# Shaping a nanobody against an IrrE N-terminal-like domain-containing protein

The surface covered by this nanobody belongs to an IrrE N-terminal-like domain-containing protein from Bacillaceae. It spans a helical face bearing hydrophobic and acidic residues, a short strand and the neighbouring loops.

Target sequence: MYFWEKIKVWRKEVGDFMNLHDFVHGVDPTIKLVIEDEFPGTRCVGGKYVPSTHSIFLYEKDIKIQCRHLFGSNECLESYQWIILAHELGHALDEDLLSLSAKFDQTEDIGLLYQIECNAWEIGKKLIPFINSELFSSIKDQSLAHYHKEMEKIS

Starting nanobody: QVQLVESGGGLVQPGGSLRLSCAASGFTFSLYIMAWFRQAPGKEREGVSWLRVSSGVTTYVDSVKDRFTISRHNANNTVYLQMNMLKPEDTAIYYCAAQKSHYISKFAEDYEYWGQGTQVTVSS

This is the structural model for those sequences.
């Protein structure tokens, strides 16, 4: 029995991220999950990890916009939300994040940002084995495509 | 409620100096990256300088490097931009902005909070 089938049986509240708080707490009880309507900046941001408060933010409207952009509908919205959460948990659990970020702040080497994102995707994948792996990889590849383009310009 | 209030703009002759201030309230200052952006008439908003408050790490766009200095005063939740050797091309509205992030983003669209701006005019 897949974990997502148990989650579907367990799901009941309208507007709830299907008890994502319980999942995050089970992974690491020191991580704070904050769910907000939308990212305050102008870019569409589905999720964000903030190291200084050990907090993950999910932005519900931004996630819906991203899902519709990528798939033409919100039929995959639940899976997409899990993938975004898993990515941010990947940052939260990455022991190298702070050192790589400090190096980026001083060097502006985009390869360091690429490594940070790759680490998050690798860790995040292990957290949600119940999500379709082809869907996960497609979203990861689209997320990383920006860095491949920028690194090609440098080389 | 988050507020960023810029001050210190004005009219100055080429070669002159100005010090801009940005008083921040409504968030924990030490958690943020603070930035100055500017917008000249008819141009897009562009980054000028960035500071991670927790570490003190700073960076600058090349055109202002060695002329502008970003700094902070943590007790007053204030960030400053000391602008020296001002040129007519520095004429713009200067905006204070804030973001939370694990890295310093130089892109305006990543900034969560913005001040109303303060005018800097450099002319003879």

All structures and outcomes here are computed from models of the interface, not measured. Numbering is sequential along each chain, and residues belong to the nanobody unless labelled as the target's. Each step edits the current lead, the best design up to that point, and is compared with it.

## 1. E109G

E109, in CDR3, rests against target T42 and R43 and forms backbone-to-backbone hydrogen bonds with both. With glycine in its place, the design ranks far higher and becomes the current lead. The hydrogen bonds survive without the packing, which suggests that the backbone supplies the useful contact and a side chain gets in its way.

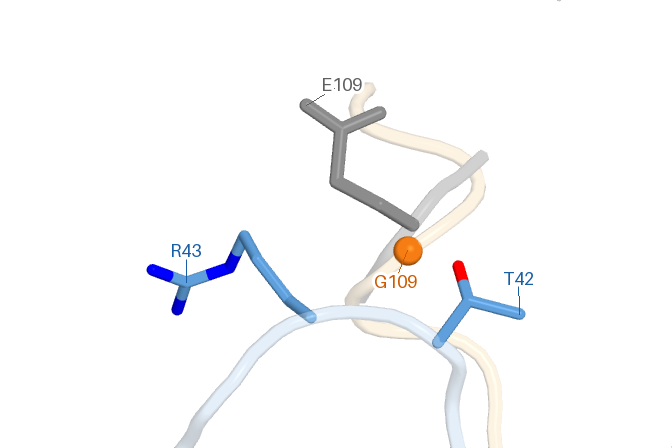
E109G beside target T42 and R43, with the old side chain in gray, the new residue in orange and target residues in blue. These views use one predicted model apiece and draw its polar contacts as dashes; the text goes by what most predictions agree on, which may be fewer bonds.

## 2. I104L/G109E

I104, in CDR3, touches target D105 and hydrogen-bonds to it through the backbone. It becomes leucine, while G109, paired with target T42 and R43, reverts to glutamate. The variant scores far below the current lead and cannot be placed reliably on the target. Undoing step 1 could explain the lower rank, so leucine's share is uncertain.

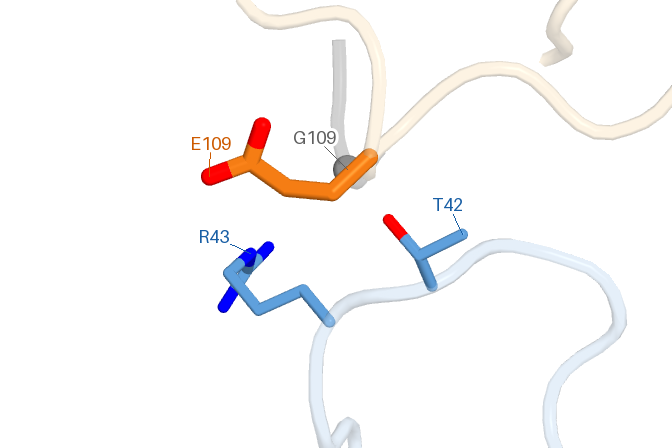
G109E beside target T42 and R43.

## 3. H102F

H102, in CDR3, lies among target P51, L97, S101 and I116, with a backbone hydrogen bond to that serine. Phenylalanine is predicted to strengthen binding and is carried forward. It keeps the hydrogen bond and packs against target P51, L97, I116 and now H91. This largely hydrophobic pocket probably suits a nonpolar ring better than a polar imidazole.

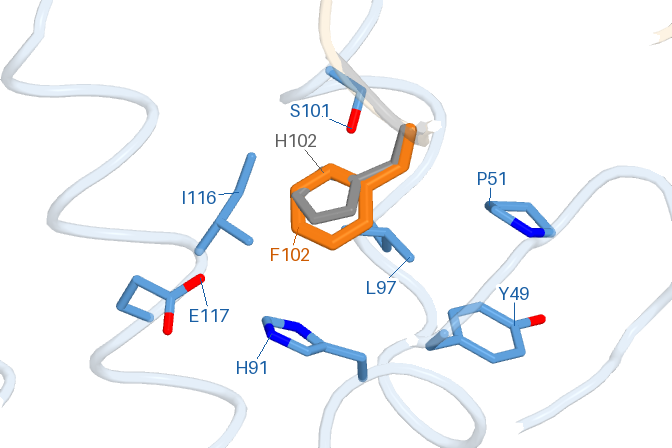
H102F among target Y49, P51, H91, L97, S101, I116 and E117.

## 4. D110G

D110, in CDR3, lies against target R43 and forms a salt bridge with it. The glycine variant ranks far lower, and its modelled position is uncertain. Removing the carboxylate rules out the salt bridge, and two consecutive glycines may also loosen the loop.

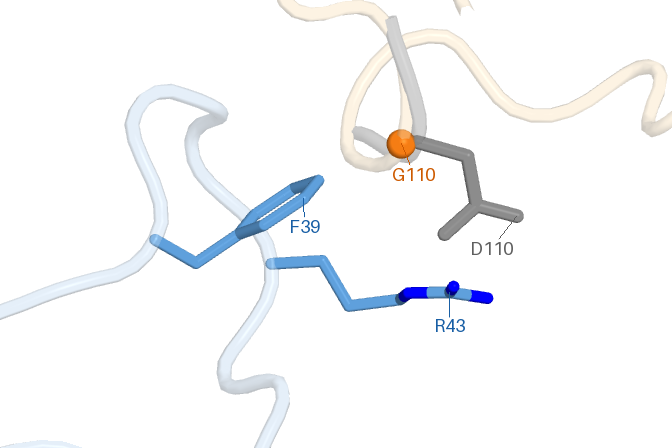
D110G near target F39 and R43.

## 5. D110Y

Tyrosine now replaces the aspartate paired with target R43. This edit is predicted to weaken binding greatly, and no dependable binding arrangement emerges. Since neither a tiny nor a bulky neutral residue substitutes for aspartate, its negative charge is probably what matters.

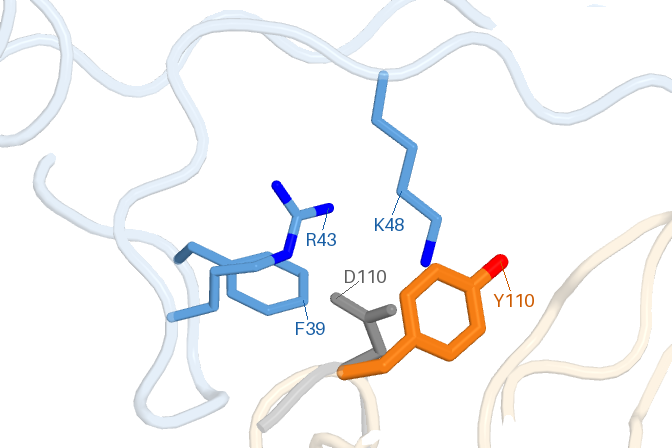
D110Y overlaid on the current lead's pose, near target F39, R43 and K48.

## 6. G109K

G109, which meets target T42 and R43 through backbone hydrogen bonds, becomes lysine. The design scores far below the current lead, with no reliable placement on the target. Lysine may crowd the backbone pairing, and its positive charge could also repel target R43.

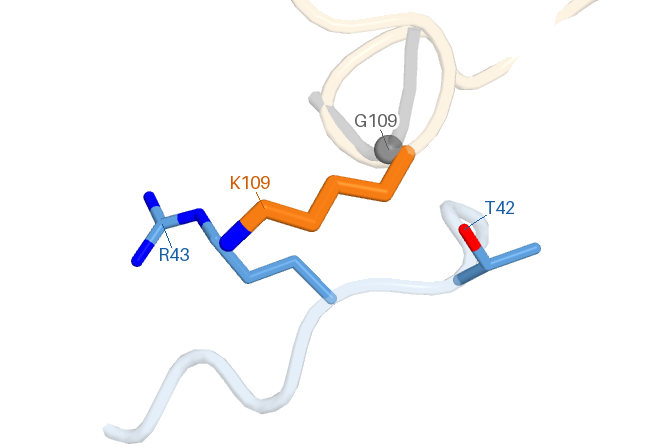
G109K overlaid on the current lead's pose, beside target T42 and R43.

## 7. R52S

R52, in CDR2, forms a salt bridge with target D105. Changing it to serine is predicted to diminish binding. The serine only grazes the aspartate, and the loss of arginine's reach and charge is the likely cause.

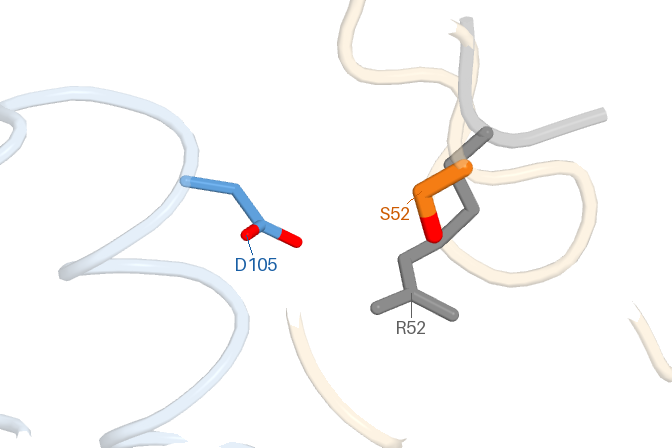
R52S near target D105.

## 8. G109L

Leucine puts an uncharged side chain on G109, the backbone partner of target T42 and R43. The result ranks far lower. Leucine contacts target R43, but the backbone hydrogen bonds disappear, as does a contact between F107 and that arginine. Bulk therefore seems harmful here even without charge.

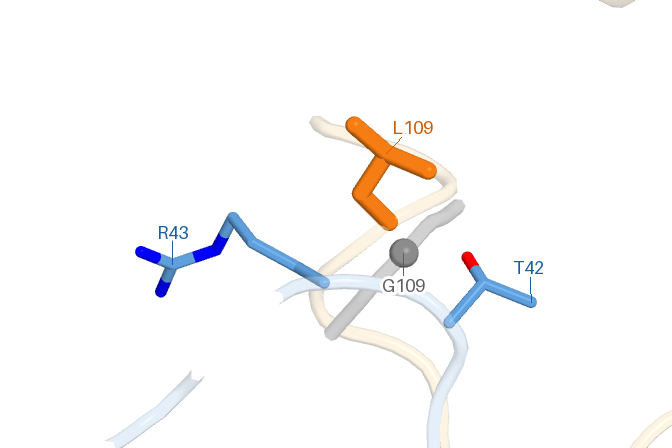
G109L beside target T42 and R43.

## 9. I104F

I104, which packs against target D105 and makes a backbone hydrogen bond to it, is enlarged to phenylalanine. Predicted binding weakens sharply. Both local contacts persist, but V57 loses its contact with target D105, and E112 its salt bridge with target K48. T59 trades a hydrogen bond to target E108 for one to the backbone of target D105. The ring apparently fits only by shifting other parts of the interface.

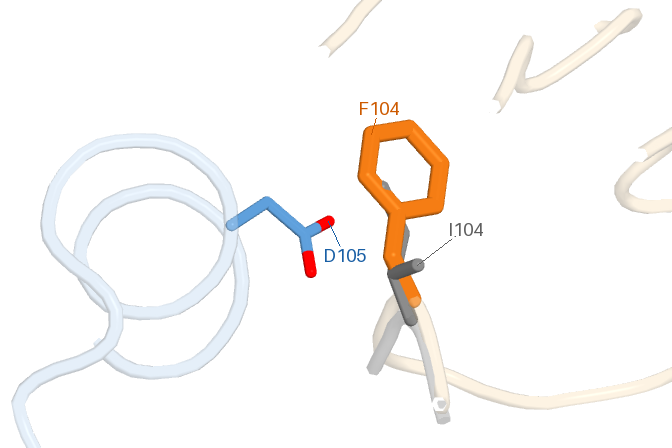
I104F beside target D105.

## 10. F102W/G109E

F102, in the pocket formed by target P51, H91, L97 and I116, becomes tryptophan, while G109, bonded to target T42 and R43, returns to glutamate. Together the edits score far below the current lead. Tryptophan retains the pocket contacts and adds target L113. Glutamate keeps the backbone bonds and packs against both partners, while F107 loses touch with target R43. Given step 1, glutamate is a plausible cause, but tryptophan's own effect is unknown.

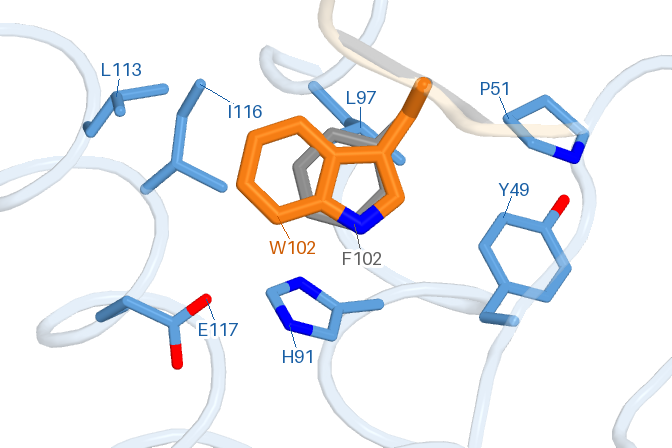
F102W among target Y49, P51, H91, L97, L113, I116 and E117.

## 11. R52T

Threonine replaces the arginine that forms a salt bridge with target D105. This variant ranks far lower and has no trustworthy modelled pose. Like serine, threonine is short and neutral, which again points to the value of the charge pair. The contacts do not explain why its penalty is larger.

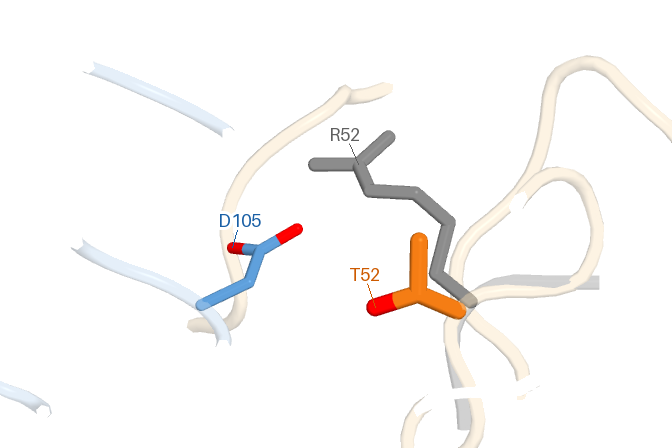
R52T overlaid on the current lead's pose, near target D105.

## 12. V57S

V57, in CDR2, sits against target D105 and Q106. With serine there, the design scores below the current lead. Only a marginal contact with target D105 remains, suggesting that valine's branched side chain provides useful packing even against polar neighbours.

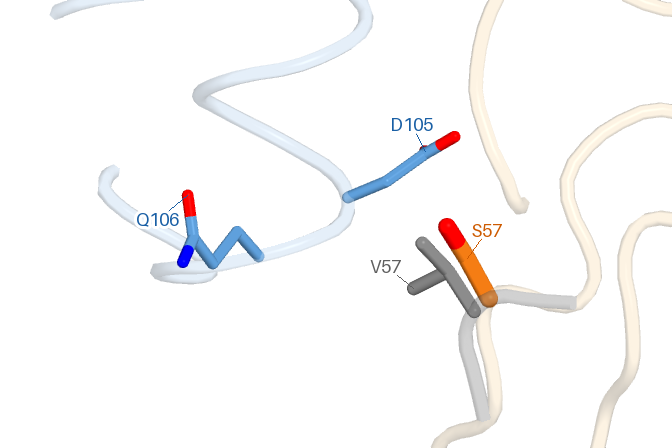
V57S near target D105 and Q106.

## 13. G109Q

Glutamine, polar but neutral, replaces the glycine hydrogen-bonded to target T42 and R43. The edit is predicted to diminish binding substantially. Glutamine preserves the backbone bonds and packs against both residues, yet F107 again loses contact with target R43. Acidic, basic, hydrophobic and neutral polar side chains have all fared poorly here, implying a need for glycine's small size or backbone flexibility.

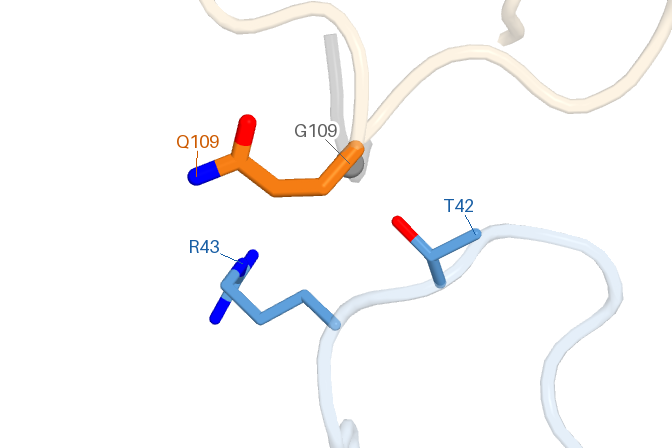
G109Q beside target T42 and R43.

## 14. L31D

L31, in CDR1, only brushes target S52 and T53. The aspartate variant ranks higher and takes over as the current lead. D31 settles against target S52, and a short polar side chain plausibly suits this hydroxyl-bearing patch better than leucine does.

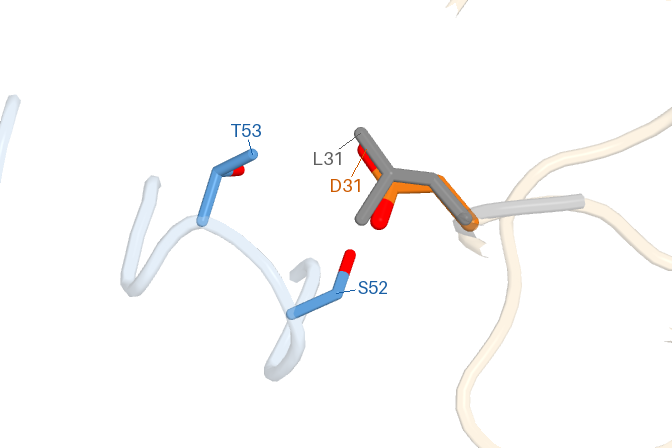
L31D near target S52 and T53.

## 15. K100N/F107R

Two CDR3 residues change together. K100 touches target V50 and makes a backbone hydrogen bond to target K48, while F107 has no consistent target contact in the current lead. Replacing them with asparagine and arginine is predicted to boost binding, and both edits are kept. N100 retains lysine's contacts and adds a hydrogen bond to target S52, while R107 lies against target R43. Either new contact could account for the gain, as neither edit is tried alone.

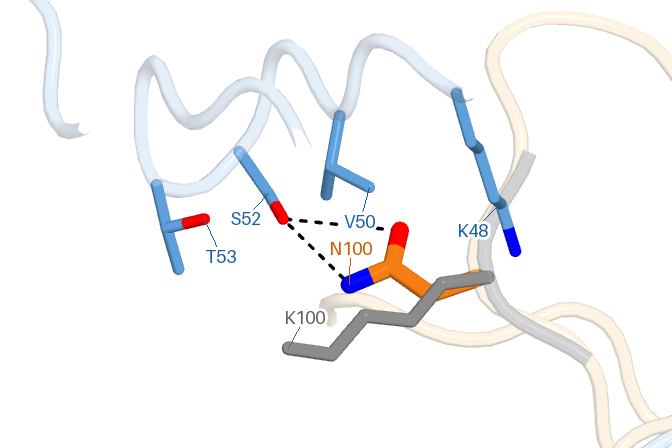
K100N near target K48, V50, S52 and T53.

## What this target wants from a binder

The best design overall carries L31D/K100N/H102F/F107R/E109G. It ranks far higher than the starting nanobody, and its interface is predicted with confidence.

Final sequence: QVQLVESGGGLVQPGGSLRLSCAASGFTFSDYIMAWFRQAPGKEREGVSWLRVSSGVTTYVDSVKDRFTISRHNANNTVYLQMNMLKPEDTAIYYCAAQNSFYISKRAGDYEYWGQGTQVTVSS

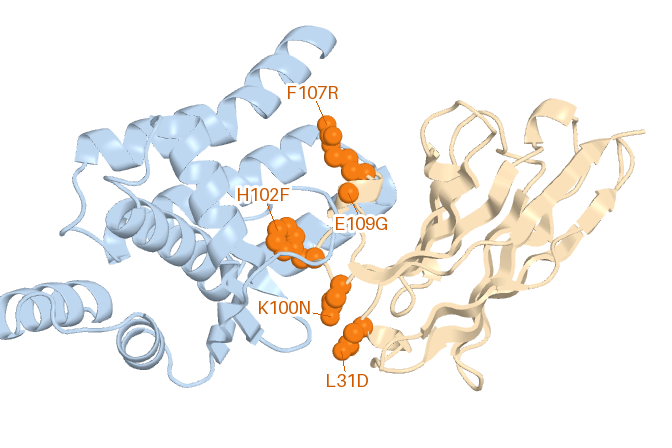
The final complex, with the target in pale blue, the nanobody in pale orange and side chains that differ from the start as orange spheres.

CDR3 carries most of the modelled interface. The predictions favor a nonpolar aromatic ring at 102 for the hydrophobic pocket, glycine at 109 for backbone pairing, and isoleucine over phenylalanine at 104. They also favor matched charges, with D110 facing target R43 and R52 facing target D105, supported by valine's packing at 57. Aspartate is preferred to leucine at 31, and N100 and R107 are favored as a pair.

Other modelled contacts are untested by edits. Y103 lies against target F104 and L113, T59 and K106 engage target E108, and E112 touches target F39 and P40 while pairing with target K48.

The predictions argue against adding a side chain at 109, neutralizing 52 or 110, shrinking 57 to serine or placing a bulky ring at 104. An edit that preserves its local contacts can still rank lower, so each is best judged across the whole interface.